# Fitting two helices to a prophage antirepressor

An arginine sits in the middle of a helical surface of this bacterial prophage antirepressor, its long, charged side chain beside a stretch of leucines and isoleucines. A 79-residue minibinder is modelled against that surface.

Target sequence: MWLAKVGYERVQEIEDPELATKRTRALYKAKGYPDSWIEKRMRGIVIREELTEEWQRRGAKQQRDYEILTSEISKATFGVTPKEYKNLKGLERENLRDHMDDFELIFTMLGERSTTEIHRNENSQGVPKLKKDANRGGKIAGGARKALEKELGHSVVTKTNFLPKIKKIKYL

Starting binder: MEDDYDEKIEKALKIIFVAFLKSAKEYFKSTGKDNAERFIKFMKSFMDILADFFDINDEELEKFLPAEIKALEKSYKEE

The two are predicted to dock like this:
């Protein structure tokens, strides 16, 4: 019964995003992340993938194009590029988003989702136009970030790493 | 509300939504398009992201943002 179901999915040659998502969740869980954080992070992965697919379809051809566009969104959303953000958190090779807290994750998602919607609304083509859209999309999220910071009385952008103790995870 | 965490989440949701609404409206004006339907679909997409992120449903979201949601719904239905 179970084996036949798994075999059927493989024979259809359908990529199984649910299976890939399940594996990614398991990896984060093994690293000690709480379930609520994992769900937010997984949503961010999907939003990021949709955005990079738009970039590919709209003329981003080189890794540098993706880096420029990502930096534009981050700078408009948070006031810092991803490299500057990693430096602020004391990260070198680590994935920045794995070290973000809930608010940092939501503003990342809002900035990237806004950018995707602008690309689609304007049918944007070419890296120069995509970059302008990235700035505008990031500003929408950045406006919300600044409004929240005014109410909180402190920055959402933090030097603190949201990182559980995870050194045992590779052994499992 | 059961505790201070829930109250903080509700306040943050309202602040984020209102600021996002203002910025999105400014974007649509800057394009030279005042398309109420596209603006409302844009806002609905982000309401869905926020609701999913904070683990609340449409009824709970309406409780937190009653005036804002009613205005959006009225504009959408009247087309």
């Amino acid at each position: 019964m179970w084996l036949a179901k798994v075999g059927y999915e493989r024979v259809q040659e359908i990529e199984d995003p649910e299976l890939a998502t399940k594996r990614t969740r398991a990896l984060y869980k093994a690293k000690g992340y709480p379930d609520s954080w994992i769900e937010k992070r997984m949503r961010g992965i999907v939003i990021r993938e949709e955005l990079t697919e738009e970039w590919q379809r709209r003329g981003a051809k080189q890794q540098r194009d993706y880096e420029i566009l990502t930096s534009e969104i981050s700078k408009a959303t948070f006031g810092v590029t991803p490299k500057e953000y990693k430096n602020l958190k004391g990260l070198e090779r680590e994935n920045l988003r794995d070290h973000m807290d809930d608010f940092e994750l939501i503003f990342t998602m809002l900035g990237e989702r806004s950018t995707t919607e602008i690309h689609r609304n304007e049918n944007s083509q070419g890296v120069p136009k995509l970059k302008k859209d990235a700035n505008r999309g990031g500003k929408i999220a950045g406006g919300a970030r600044k409004a929240l910071e005014k109410e909180l009385g402190h920055s959402v952008v933090t030097k603190t790493n949201f990182l559980p103790k995870i050194k045992k995870i590779k052994y499992l | 509300m059961e505790d201070d965490y829930d109250e903080k989440i509700e306040k943050a949701l309202k602040i984020i939504f209102v600021a996002f609404l203002k910025s999105a409206k400014e974007y649509f004006k800057s394009t030279g398009k005042d398309n109420a339907e596209r603006f409302i679909k844009f806002m609905k997409s982000f309401m869905d992201i926020l609701a999913d992120f904070f683990d609340i449903n449409d009824e709970e979201l309406e409780k937190f943002l009653p005036a804002e949601i009613k205005a959006l719904e009225k504009s959408y239905k009247e087309e």

Every structure and every effect on binding described here is computed rather than measured. Each mutant is built from the best design so far and compared with it. Mutations are always in the binder, and residues numbered above 79 always belong to the target.

## The aromatic side chains and their neighbours

Y27D/F53R alters both binder helices. In the first, Tyr27 packs on the target's Ile118, Arg136 and Ile140 and hydrogen-bonds to Asn121 and Glu122. In the second, Phe53 rests on target Lys40, Asp102 and Ile106. This mutant is predicted to be a far weaker binder than the starting design. No reliable pose emerges, perhaps because charges replace two rings that cover nonpolar surface.

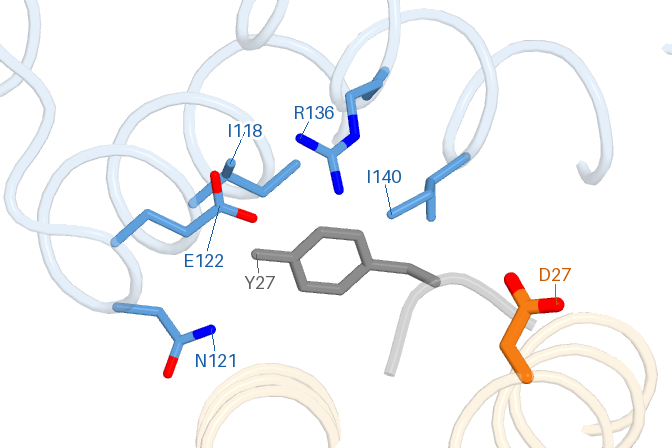
Y27D laid onto the earlier pose near Ile118, Asn121, Glu122, Arg136 and Ile140, with the old side chain gray, the new one orange and target residues blue. These views use one predicted model apiece and draw its polar contacts as dashes; a bond that most other predictions lack is treated as absent in the text.

S23A/F42M changes a serine touching Ile140 and a phenylalanine lying on Ser114 and Glu117. Once these mutations are in the sequence, predicted affinity is about the same, so they are not kept. Both new residues retain those partners, and methionine seems a fair substitute for the ring.

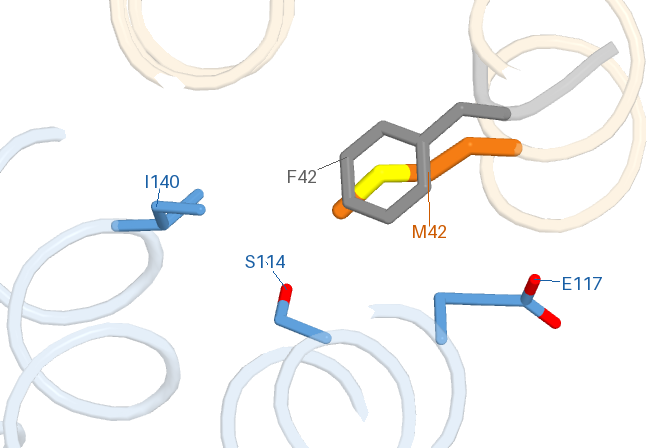
F42M beside target Ser114, Glu117 and Ile140.

I16R/F53A replaces Ile16, which packs on Phe107 and Leu148, along with Phe53. The computed strength of binding shrinks sharply, and the binder cannot be placed with confidence. A charge against a hydrophobic patch and the loss of a ring are both plausible causes.

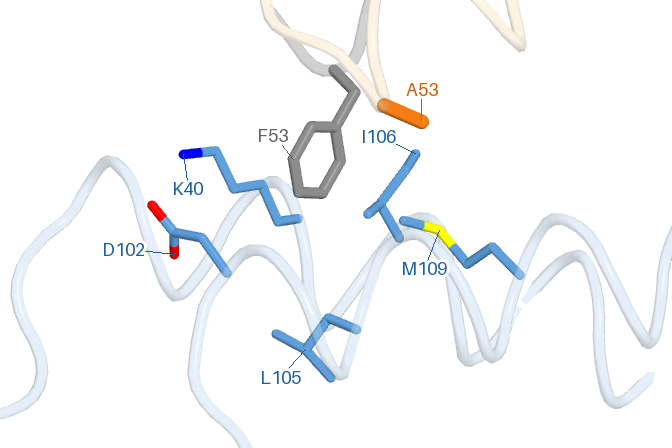
F53A laid onto the earlier pose near target Lys40, Asp102 and Ile106.

S30Y/F53E pairs a mutation at Ser30, which only grazes Arg136, with another at Phe53. If both are introduced, binding is expected to weaken greatly. The pose is again uncertain. Glutamate may be unwelcome near Asp102, although the bulky tyrosine could also contribute.

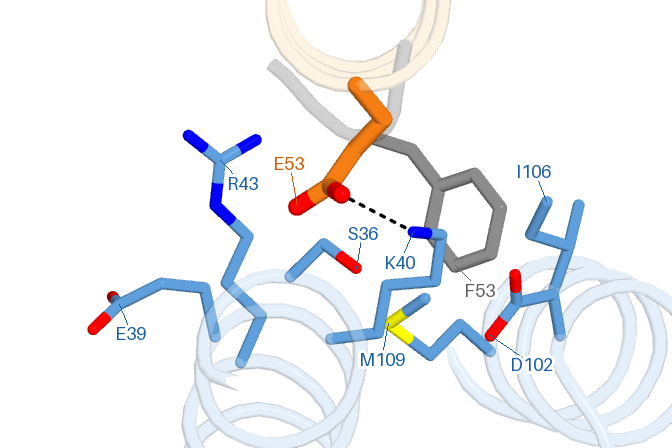
F53E near target Lys40, Arg43, Asp102 and Ile106.

K11I/R38M removes two positive charges: Lys11 forms a salt bridge with Glu151, and Arg38 hydrogen-bonds to Asn121. Following these mutations, the modelled complex shows essentially unchanged binding, and the starting design stays. Ile11 still packs on Glu151, while Met38 just brushes Asn121. The lost polar bonds may be worth little because water competes for them.

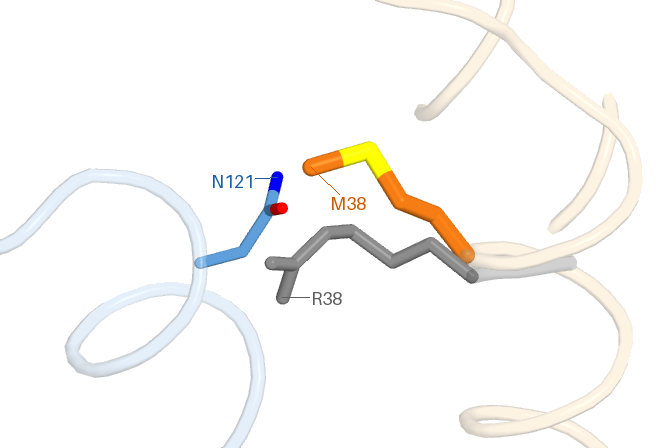
R38M beside target Asn121.

F42Q/F46H changes Phe42 and its neighbour one turn along, Phe46, which contacts Leu110, Arg113, Ser114 and Glu117. Set against the starting design, this mutant is a much weaker predicted binder. It has no dependable pose, which suggests that the central pair needs hydrophobic character.

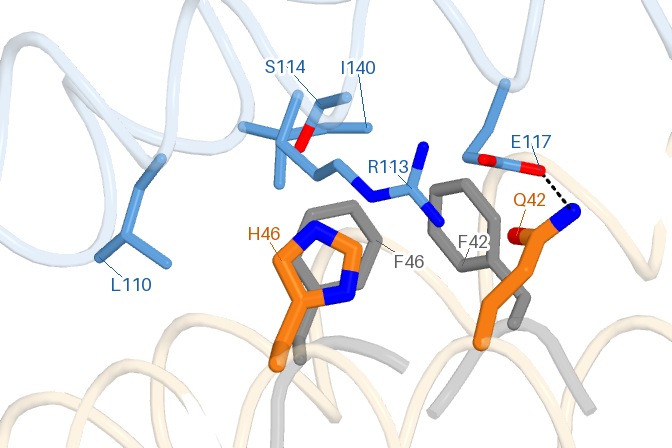
F42Q/F46H near target Leu110, Arg113, Ser114 and Glu117.

## Around Arg113

S23E/I49L changes Ser23, on Ile140, and Ile49, which packs on target Ile47 and Arg113. With these in the sequence, computed affinity is higher, and this mutant becomes the best design so far. Glu23 extends to Gly143, and Leu49 adds Met109 and Leu110, although binder Phe20 and Phe46 give up some contacts. The broader reach of either new side chain could explain the gain.

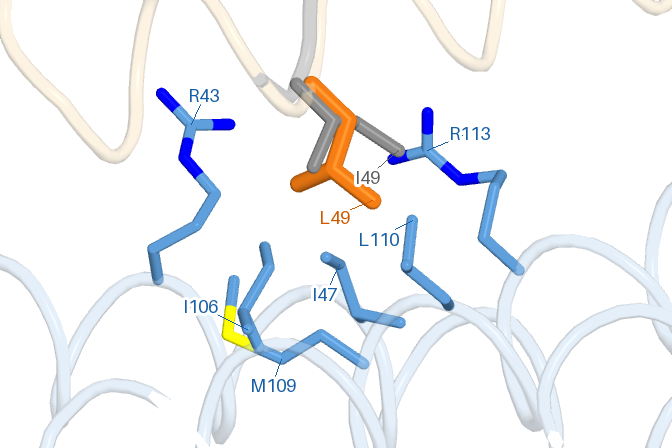
I49L among target Ile47, Met109, Leu110 and Arg113.

S45R/F46Y replaces Ser45, which hydrogen-bonds to Arg113, and Phe46, now resting on Leu110. The predicted strength of binding falls. The binder shifts, and Tyr46 lies on Ser114, Glu117 and Ile140. Arg45 forms a salt bridge with Glu117 but also approaches Arg120, whose like charge may offset the benefit.

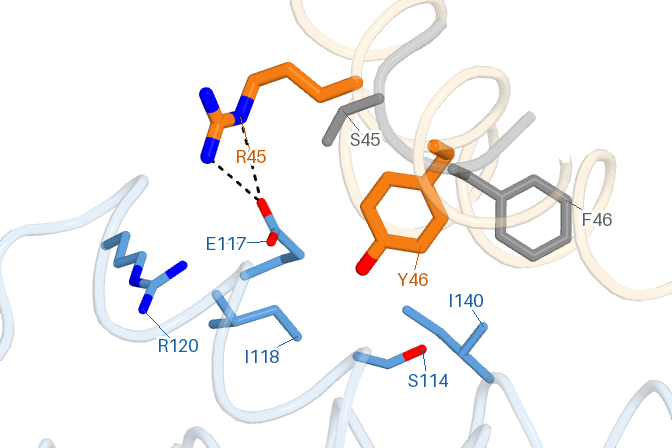
S45R/F46Y near target Ser114, Glu117, Arg120 and Ile140, with the old binder laid onto the new pose.

F20A/F53E changes Phe20, on Ile140, and Phe53, which now spans target Lys40, Asp102, Leu105, Ile106 and Met109. With both introduced, binding is expected to weaken. In a shifted pose, Ala20 touches Leu110, and Glu53 forms a salt bridge with target Arg43 and a hydrogen bond to the backbone of target Lys40. These bonds apparently cannot repay the packing lost with the rings.

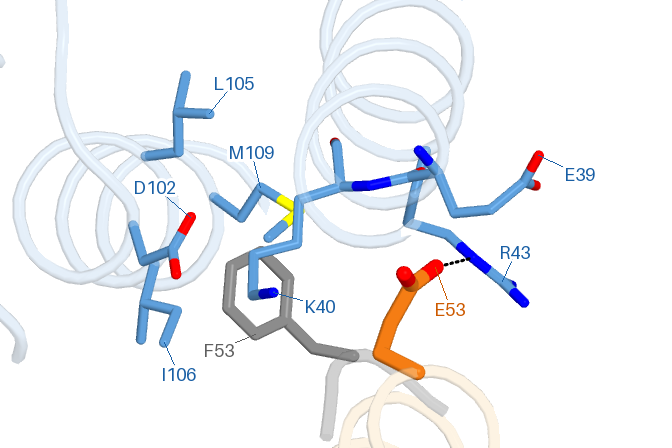
F53E near target Lys40, Arg43, Leu105, Ile106 and Met109.

## The face of the first helix

Y27M/S45G removes two hydroxyl groups, that of Tyr27 bonded to Asn121 and Glu122 and that of Ser45 bonded to Arg113. The modelled complex shows impaired binding. Met27 keeps Ile118 and Ile140 but makes neither hydrogen bond, and Gly45 has no lasting partner. Losing these bonds probably matters, and glycine may also loosen the helix.

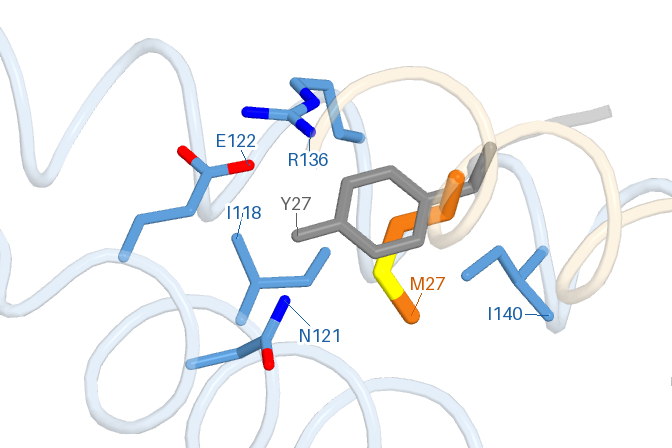
Y27M near target Ile118, Asn121, Glu122 and Ile140.

A12I/A19V enlarges two alanines, Ala12 against Phe103 and Ala19 against Ala144. Compared with the best design so far, this mutant is a weaker predicted binder. Yet Ile12 adds Leu148, and Val19 adds Gly143 and Ala147, so the new contacts do not explain the result. Branched side chains may crowd a place where the helices approach closely.

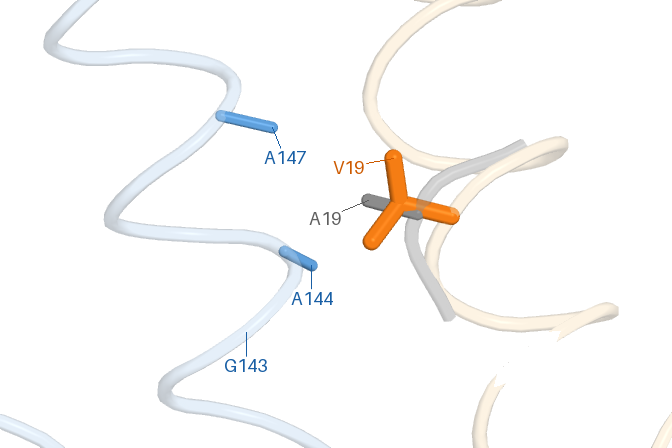
A19V against target Gly143, Ala144 and Ala147.

Y27N/F28Y changes Tyr27, with its mix of packing and hydrogen bonds, and Phe28, which hardly reaches Asn121. Once both are present, computed affinity is lower. Asn27 hydrogen-bonds to Arg136 and Tyr28 to Glu117, but position 27 loses Ile118, Asn121 and Glu122. Asparagine seems too short to do the work of tyrosine.

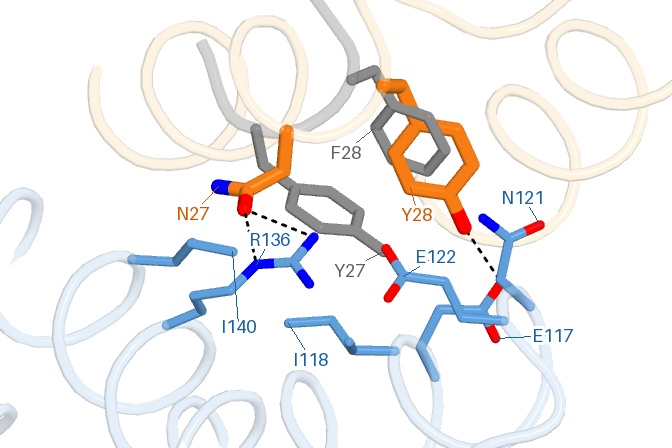
Y27N/F28Y near target Glu117, Ile118, Asn121, Glu122 and Arg136.

I15A/F28L shortens Ile15, which packs on Ala147, Leu148 and Glu151, and replaces the marginal Phe28. The predicted strength of binding declines. Ala15 no longer reaches Leu148, Leu28 has no persistent contact, and the pose moves. The isoleucine may help seat this end of the helix.

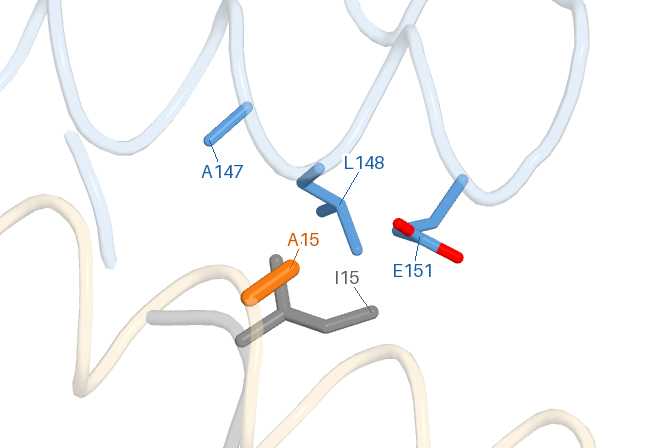
I15A beside target Ala147, Leu148 and Glu151.

## The Ile140 patch and the second helix

S30Q/F42L changes Ser30, at the fringe of Arg136, and Phe42, which now covers Ser114, Glu117 and Ile140. If these are introduced, binding is expected to worsen. Gln30 stays peripheral, while Leu42 keeps only Glu117. Leucine may lack the reach of phenylalanine or methionine here.

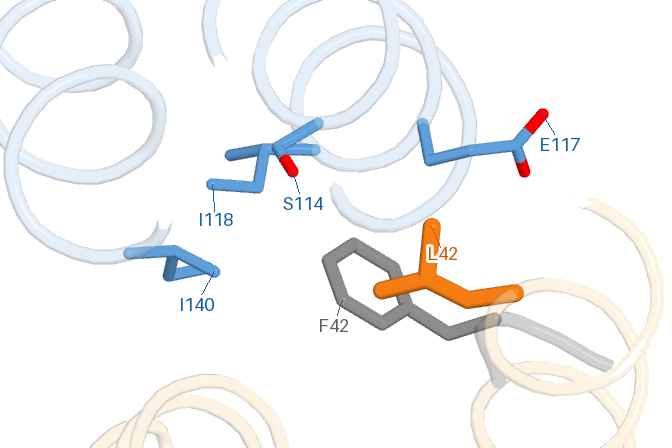
F42L near target Ser114, Glu117 and Ile140.

E23I/D52N replaces two acidic residues, Glu23 on Ile140 and Gly143, and Asp52 in a salt bridge with target Arg43. Following these mutations, the complex shows reduced binding in the model. Ile23 keeps the same partners, but Asn52 only skims target Lys40 and Arg43, and binder Tyr27 loses its bond to Asn121. Both acids lie near basic target residues, so lost attraction is a reasonable explanation.

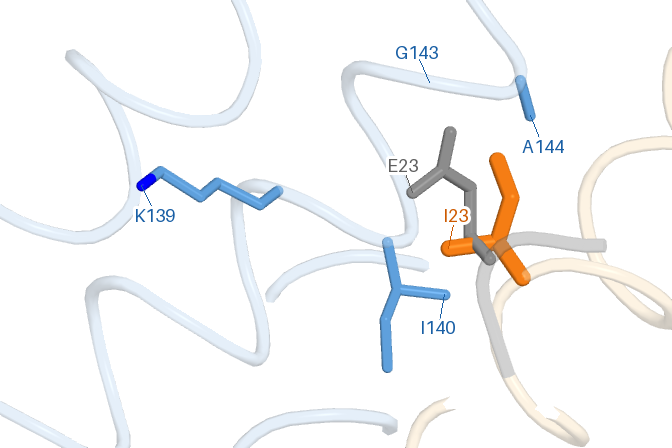
E23I near target Lys139, Ile140 and Gly143.

K11R/L49D changes Lys11, on Glu151, and Leu49, which packs on target Ile47, Met109, Leu110 and Arg113. This mutant is predicted to be a weaker binder than the best design so far. Arg11 forms a salt bridge with Glu151, but Asp49 scarcely meets target Arg43 and Arg113. Despite the nearby arginines, this spot appears to favor hydrophobic packing.

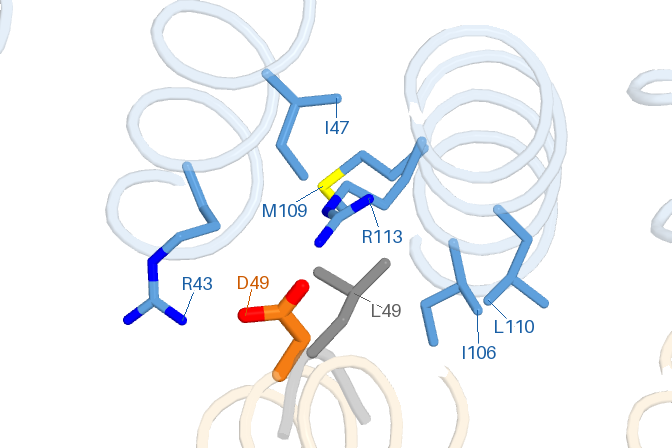
L49D near target Arg43, Ile47, Met109, Leu110 and Arg113.

F20L/A24V changes Phe20, on Ile140, and Ala24, which has no stable contact with the target. With both in place, predicted affinity is higher, and this mutant becomes the best design so far. Leu20 touches Leu110, Ile140 and Ala144, while Val24 joins it on Ile140. Two medium-sized side chains may fit this surface better than a ring and a methyl group.

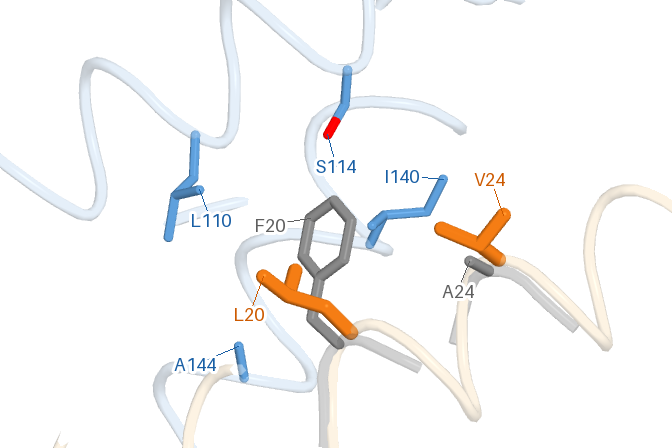
F20L/A24V near target Leu110, Ile140 and Ala144.

F42H/F53V replaces Phe42, now on Ser114, Glu117 and Ile118, and the widely connected Phe53. The computed strength of binding drops. His42 hydrogen-bonds to Glu117 but loses its other partners, and Val53 retains only target Lys40. The pose shifts, and binder Leu20 and Val24 lose Ile140, suggesting that the second helix helps position the first.

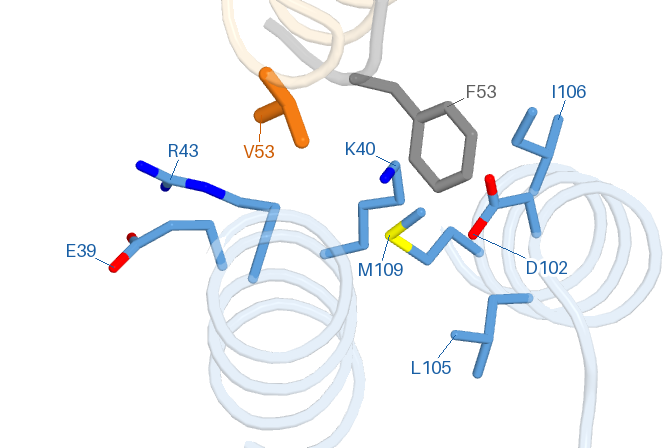
F53V near target Lys40, Asp102, Leu105, Ile106 and Met109.

## What the surface favors

The best design overall carries F20L/S23E/A24V/I49L. Its modelled interface is confident, and it is predicted to bind far better than the starting design.

Final binder: MEDDYDEKIEKALKIIFVALLKEVKEYFKSTGKDNAERFIKFMKSFMDLLADFFDINDEELEKFLPAEIKALEKSYKEE

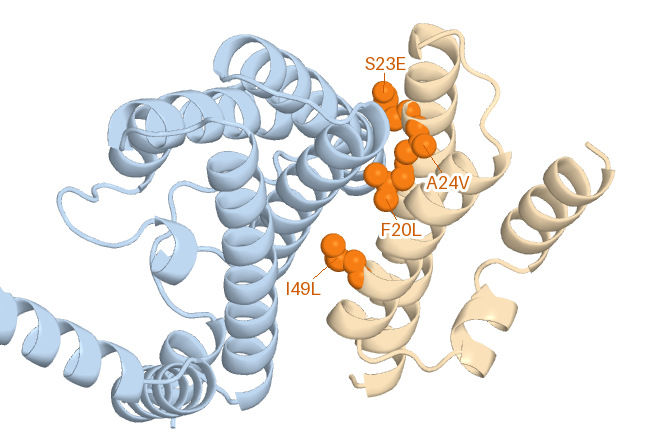
The final complex, with the target pale blue, the binder pale orange and side chains that differ from the start as orange spheres.

Because the mutations come in pairs, individual contributions remain inferences. On the binder's first helix, the predictions favor medium-sized aliphatic residues at 20 and 24 around Ile140, with glutamate at 23 and a tyrosine at 27 that both packs and hydrogen-bonds. They also favor isoleucines at 15 and 16 and small residues at 12 and 19. Positions 11 and 38 appear more tolerant.

On the second helix, the predictions favor phenylalanine at 46 and 53, phenylalanine or perhaps methionine at 42, and leucine at 49. Together these cover the target from Ile106 to Ile118, while binder Ser45 and Asp52 meet target Arg113 and Arg43. The changes to avoid are shrinking the rings at 27, 42 and 53, crowding the close approach at 12 and 19, and trading hydrophobic packing for charge, even where a new salt bridge can form.